Client: Which surface does this nanobody cover on its target, a 2Fe-2S ferredoxin from Rhodospirillaceae?

Target: MPKIIFYKEQGMRTEIEVQPGQTLLEVAREHDIDIEGTCEGNLACATCHLIIDKDWSSKIPQATEDERDMLDLVNGLTVNSRLGCQIKVTDDLNGLIVFVPVAC

Starting nanobody: EVQLVESGGGLVQTGGSLRLSCTASGSISDFVLMGWYRQVPGTQYELVAGILSYLGPTYEDSVKGRFTISRDNAKNTLYLQMNSLKPEDTGMYYCAGDLRRNLYESWGQGTQVTVSS

Here is the predicted structure of the unmutated complex.
Amino acid sequence: MPKIIFYKEQGMRTEIEVQPGQTLLEVAREHDIDIEGTCEGNLACATCHLIIDKDWSSKIPQATEDERDMLDLVNGLTVNSRLGCQIKVTDDLNGLIVFVPVAC
Amino acid sequence: EVQLVESGGGLVQTGGSLRLSCTASGSISDFVLMGWYRQVPGTQYELVAGILSYLGPTYEDSVKGRFTISRDNAKNTLYLQMNSLKPEDTGMYYCAGDLRRNLYESWGQGTQVTVSS
């Protein structure tokens, strides 16, 4: 099972083994990693903002124009920012490093 | 393999200041997290202050406003400025970080900070 590594403020590191097919938002919620959001995983809001480590960005499909438009609403946007509801875990993402921004 | 070497510890009176330095043998950009941990008697290691890639500085609540973490990428050095020191801040301070490639935790040897009444 692929392992996803989450970093939160204060240096909290959580390593989670995940079945492929779950989104990063679903993984985070199931494991009590506080991501802001009322998002139901349908790209209707920008509250599931995550930052993908630079060494992993090329291994994830690029954000669509719709995702990029929703990301424009995000505080603290970076070039590696994504919406957690838009990234499904696959076997190729074993070792993926994700940063959870502090809520504004 | 990156090695971390701490310096700057010592004995200081309550209300005093110290500046800790941690020099890396390689690029500090290779770390996902770099920070200062302390071990007080009878406890586990606690992150005092850290710098996360993309998320910036973070601090333990007990040191906010008194301690400042910073880094100099050109010198591959991490700093902890400790002001308004209290006896409760006494402990062994370690520079440590998670390497990006394999998330191996790299640790320094520690530097003692002692704050007298």

Consultant: It covers a patch of strands bearing the target's I5, Y7, I51, I97 and F99, flanked by Q10, G11 and R13 and by the charged stretch D53, K54, D55. All structures and shifts in binding here are computed, with none measured. Numbering is sequential along each chain, without an antibody scheme.

Client: The starting nanobody is our template, and the first step is V32->W in CDR1. The valine rests against the target's Y7 and F99.

Consultant: The variant is far less likely to bind, by the model. It has no reliable placement on the target, possibly because tryptophan is too bulky beside those rings.

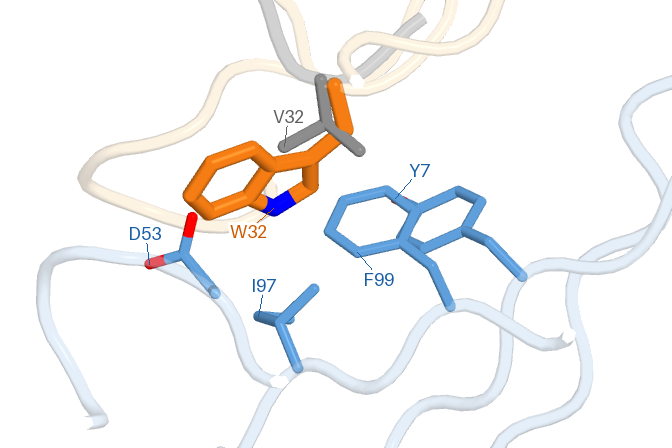
V32->W near target Y7 and F99, with the old side chain gray, the new one orange and target residues blue. Dashes in these pictures mark polar contacts in a single prediction; the text counts only contacts that most of the models share.

Client: What about L52->F + Y54->S + L55->V in CDR2? L52 touches target Y7 and G11, and L55 covers F99, V100 and P101. Y54 lies against I51, D53 and F99 and hydrogen-bonds to the K54 backbone.

Consultant: Together they are predicted to be neutral, so the template stays. F52 adds target F99, S54 hydrogen-bonds to D53 and the K54 backbone, and V55 meets I51 and F99, while binder T58 leaves target Q10. Gains and losses may cancel.

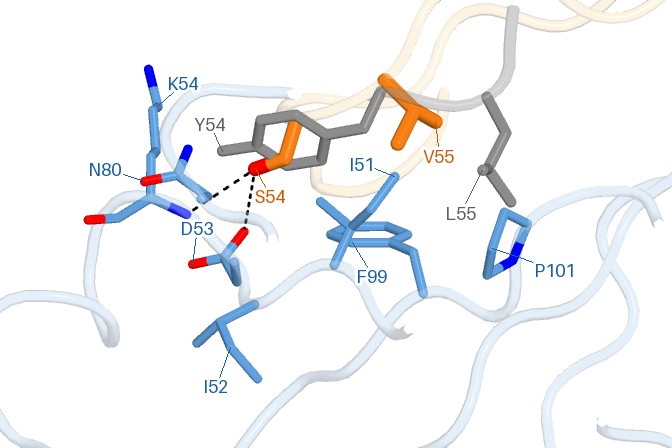
Y54->S and L55->V near target I51, D53, K54 and F99.

Client: And L55->G alone, removing the side chain over target F99, V100 and P101?

Consultant: The modelled interaction is about as strong, and the change is not kept. Glycine makes no lasting contact, but binder L52 reaches target F99 and binder R100 pairs with target D55, which may compensate.

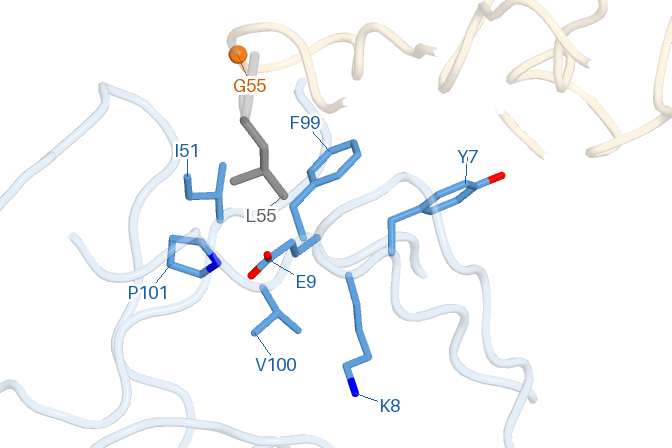
L55->G near target F99, V100 and P101.

Client: Y104->K changes a CDR3 residue with no persistent target contact. What happens?

Consultant: It outperforms the template in silico and is carried forward. The lysine also stays off the target, though binder Y54 gains a hydrogen bond to target D53. No direct contact explains the improvement.

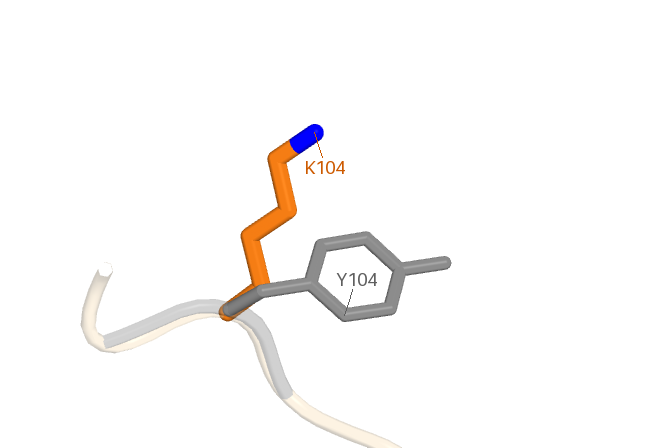
Y104->K, with no target residue near enough to draw.

Client: How does V32->L fare, where valine meets target Y7 and F99?

Consultant: It performs on a par with the template in silico, which keeps its valine. Leucine retains both rings and reaches target I97, but binder L55 and L103 lose packing against target K8 and R13, perhaps offsetting that.

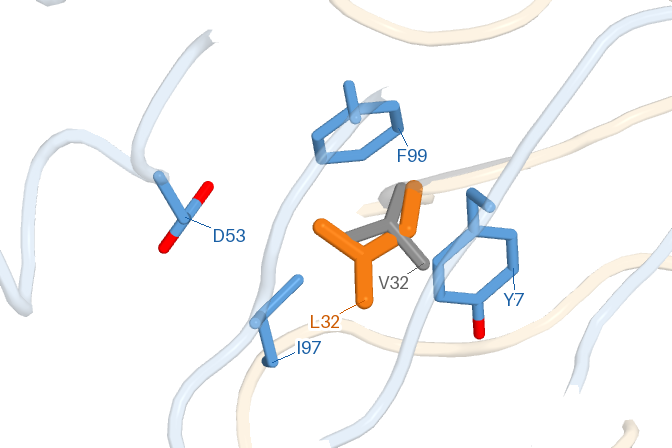
V32->L near target Y7, I97 and F99.

Client: Next door in CDR1, L33 sits against target Y7 and G11. What does L33->R do?

Consultant: The modelled interaction gets much weaker. Arginine keeps those partners and even hydrogen-bonds to the G11 backbone, but binder Y54 and Y59 lose hydrogen bonds to target D53 and Q10. Partly burying a charge may also be costly.

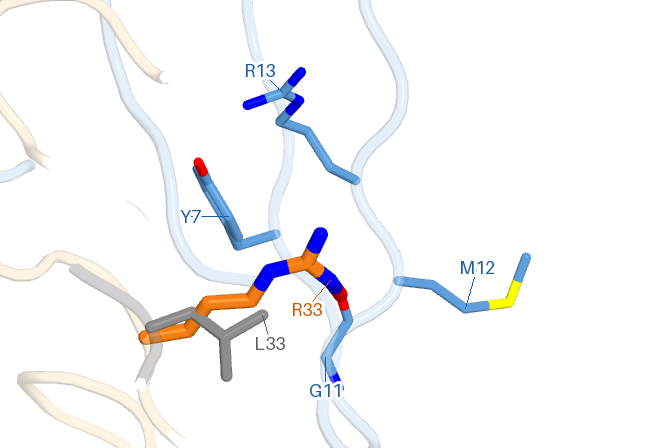
L33->R near target Y7, G11 and R13.

Client: Suppose both change, V32->M + L33->M. Between them they touch target Y7, G11 and F99.

Consultant: That is predicted to be strongly deleterious, and no dependable complex emerges. Flexible methionines may fit less snugly than branched side chains, though neither change can be singled out.

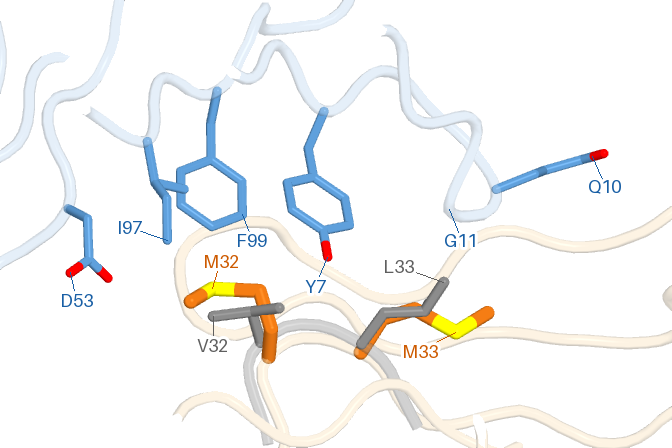
V32->M + L33->M near target Y7, G11 and F99.

Client: What of L52->D + Y54->Q? L52 contacts target Y7 and G11, while Y54 engages I51, D53, K54 and F99.

Consultant: By the model, this pair is much less likely to bind. Its position on the target is uncertain. Plausibly, a carboxylate suits the surface around Y7 poorly, and glutamine cannot replace a ring's packing.

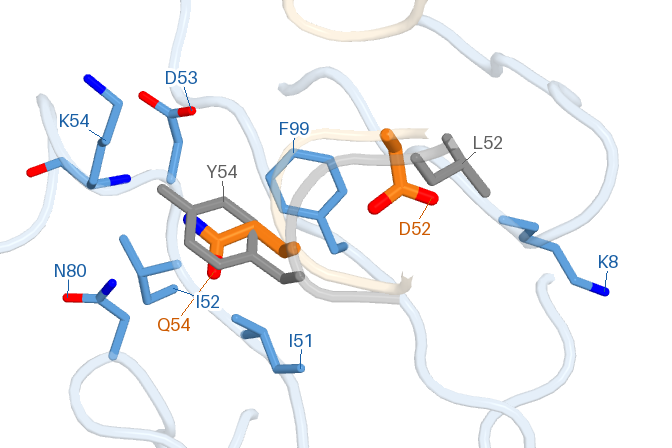
L52->D + Y54->Q near target I51, D53, K54 and F99.

Client: Now V32->L + E105->T. The valine touches target Y7 and F99, and E105 in CDR3 has no regular partner.

Consultant: The combination is predicted to be beneficial and becomes the template. L32 adds target I97, T105 just grazes R13, and the binder's framework D61 gains a hydrogen bond to target Q10. Since V32->L alone is neutral, the gain seems to need E105->T, by itself or together with the leucine.

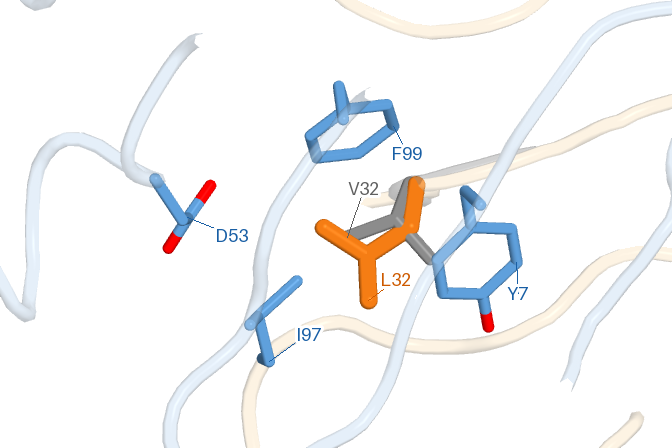
V32->L near target Y7, D53, I97 and F99.

Client: How about L33->Q + D98->T? L33 meets target Y7 and G11. D98, in CDR3, presses against Y7, hydrogen-bonds to it and forms a salt bridge with R13.

Consultant: It underperforms badly in silico, with no trustworthy binding arrangement. Threonine cannot keep the salt bridge, and glutamine makes a packing position polar. Either could be responsible.

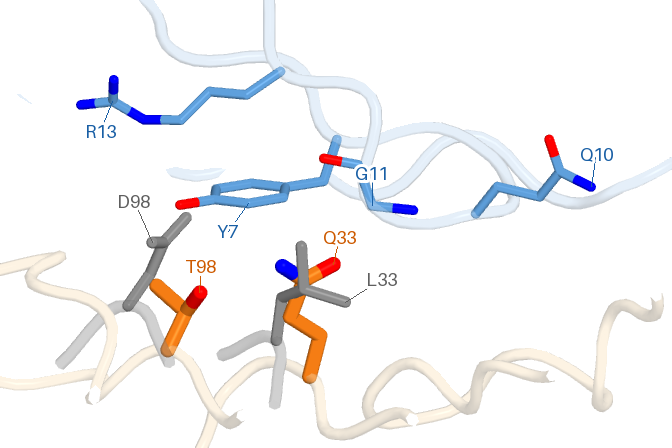
L33->Q + D98->T near target Y7, G11 and R13.

Client: R100 in CDR3 lies against target D53 and D55 and forms a salt bridge with D53, but sits near the positive K54. What follows from R100->L?

Consultant: Binding becomes far less likely, by the model, and the nanobody finds no clear placement. Pairing with the acidic edge probably matters more than any repulsion from K54.

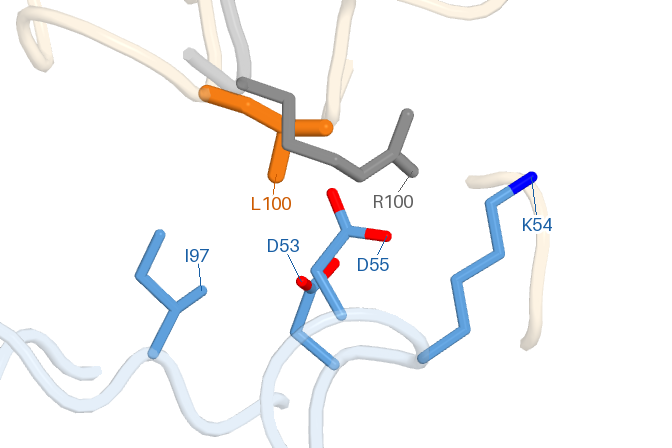
R100->L near target D53, K54 and D55.

Client: And L33->W, replacing the leucine on target Y7 and G11?

Consultant: The change is predicted to be highly deleterious. Tryptophan touches Q10 and G11 but leaves Y7, and binder L55 comes off target F99 and V100. The large ring may push the interface out of register.

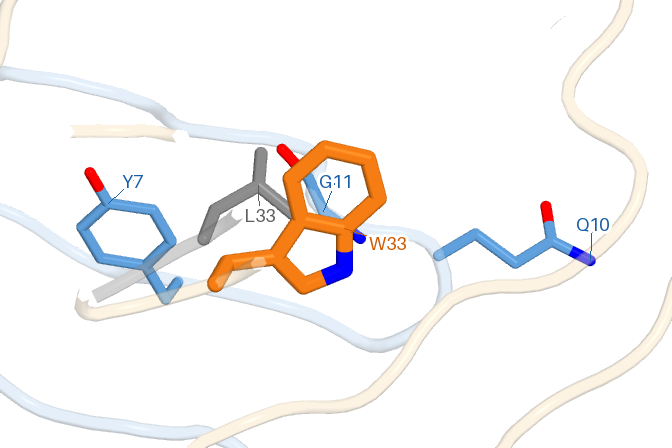
L33->W near target Y7, Q10 and G11.

Client: Take L52->V + L103->G. L52 now touches target Y7. L103, in CDR3, rests on I5 and I97, with a backbone hydrogen bond to R13.

Consultant: The modelled interaction gets weaker. V52 trades Y7 for F99, G103 keeps only the backbone bond, and binder L47, T58 and Y59 lose contacts with target Q10. The smaller residues likely leave nonpolar surface uncovered.

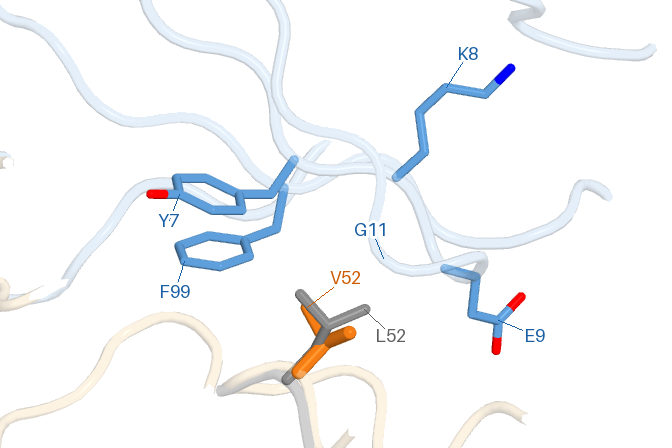
L52->V near target Y7 and F99.

Client: What about L52->R + Y59->I + D98->A? L52 touches target Y7, the backbone of Y59 in CDR2 hydrogen-bonds to Q10, and D98 holds Y7 and R13.

Consultant: This step underperforms by a wide margin in silico and yields no credible complex. Losing the aspartate's polar bonds or putting arginine beside Y7 could explain it, but the effects cannot be separated.

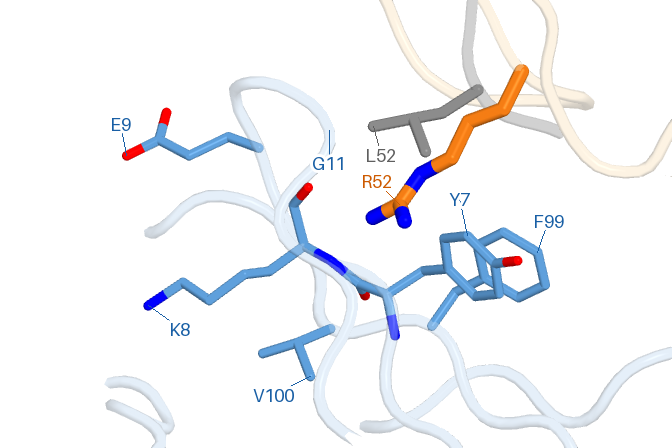
L52->R, laid onto the template's pose, near target Y7, G11 and F99.

Client: Consider I28->L + M34->I + Y59->F. The two CDR1 residues have no stable target contact, and Y59 has that backbone bond to target Q10.

Consultant: This variant is more likely to bind, by the model, and becomes the template. F59 keeps the bond, which needs no hydroxyl, L28 and I34 stay off the target, and binder L52 gains target F99. Internal packing may position the loops better, though no single change can take the credit.

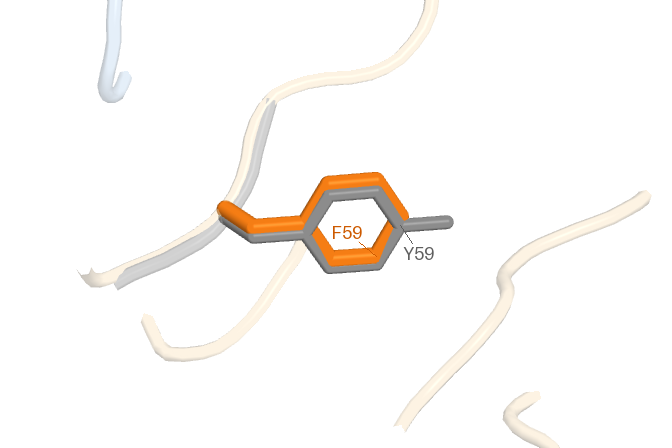
Y59->F, with no target residue near enough to draw.

Client: How does L32->M + L52->Q + L55->P do? All three leucines touch target F99. L32 also meets Y7 and I97, L52 meets Y7, and L55 meets V100 and P101.

Consultant: The modelled interaction gets far weaker, leaving no reliable contacts to read. Added flexibility, polarity and a proline's backbone constraint may together disrupt the nonpolar cover over F99.

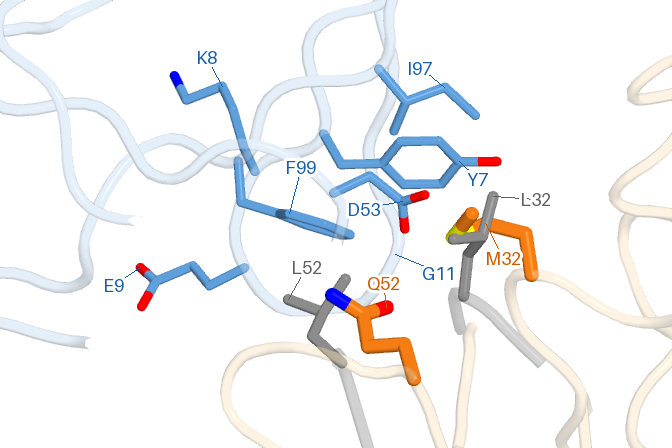
L32->M and L52->Q near target Y7, I97 and F99.

Client: And R100->Y + L103->F? R100 pairs with target D53, while L103 covers I5 and I97 and bonds to R13 through its backbone.

Consultant: The pair is predicted to be severely deleterious. Y100 only brushes target D55 and I97, and F103 keeps I5 and I97 but loses the R13 bond. Aromatic bulk apparently cannot replace those polar links.

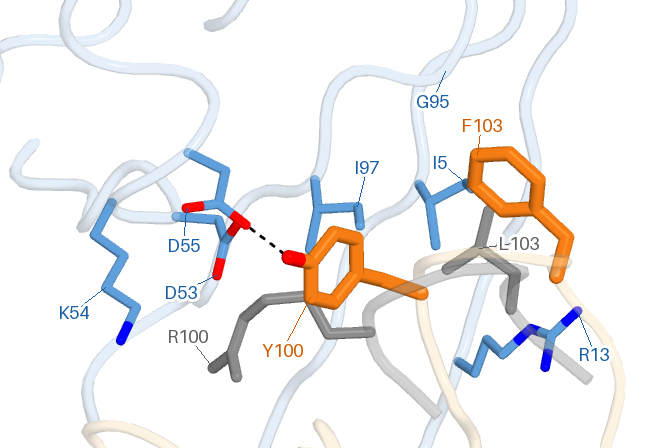
R100->Y + L103->F near target I5, R13, D53 and I97.

Client: S53 in CDR2 leans on target F99. What does S53->I bring?

Consultant: It is predicted to be neutral, so serine stays. Isoleucine also touches F99, and binder L55 picks up target K8. Extra nonpolar bulk seems to add little here.

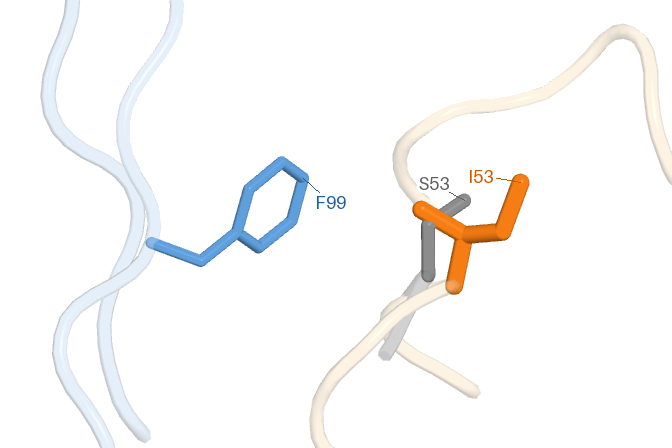
S53->I beside target F99.

Client: Which design comes out best overall?

Consultant: The one carrying I28->L + V32->L + M34->I + Y59->F + Y104->K + E105->T. It far outperforms the start in silico, and its interface is predicted with confidence.

Final nanobody: EVQLVESGGGLVQTGGSLRLSCTASGSLSDFLLIGWYRQVPGTQYELVAGILSYLGPTFEDSVKGRFTISRDNAKNTLYLQMNSLKPEDTGMYYCAGDLRRNLKTSWGQGTQVTVSS

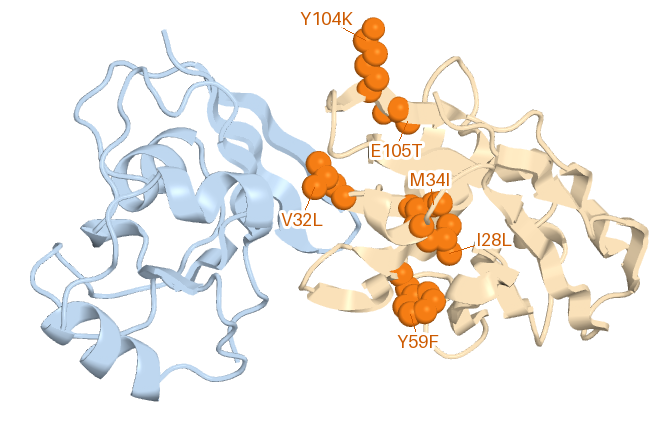
The final complex, with the target pale blue, the binder pale orange and side chains that differ from the start as orange spheres.

Client: So what does this target want from a binder?

Consultant: The predictions favor medium-sized nonpolar side chains over its strands: leucine or valine at binder position 32 against Y7 and F99, leucine at 33 against Y7 and G11, a hydrophobic residue at 52, and leucine at 103 over I5 and I97. Around these they favor complementary charges, with binder D98 engaging target Y7 and R13, and binder R100 pairing with target D53. The case for positions 52, 98 and 103 rests on combined changes only.

The modelled interface also holds target Q10 through binder L47, T58, F59 and D61. Binder positions 53 and 55 look more tolerant, and 54 accepts serine in one combination that preserves its hydrogen bond to target K54. Every predicted gain includes a change at a position with little or no target contact, so such positions are worth exploring. The predictions disfavor tryptophan at 32 or 33, arginine at 33, combinations that make 52 polar or charged, and giving up the charge at 98 or 100.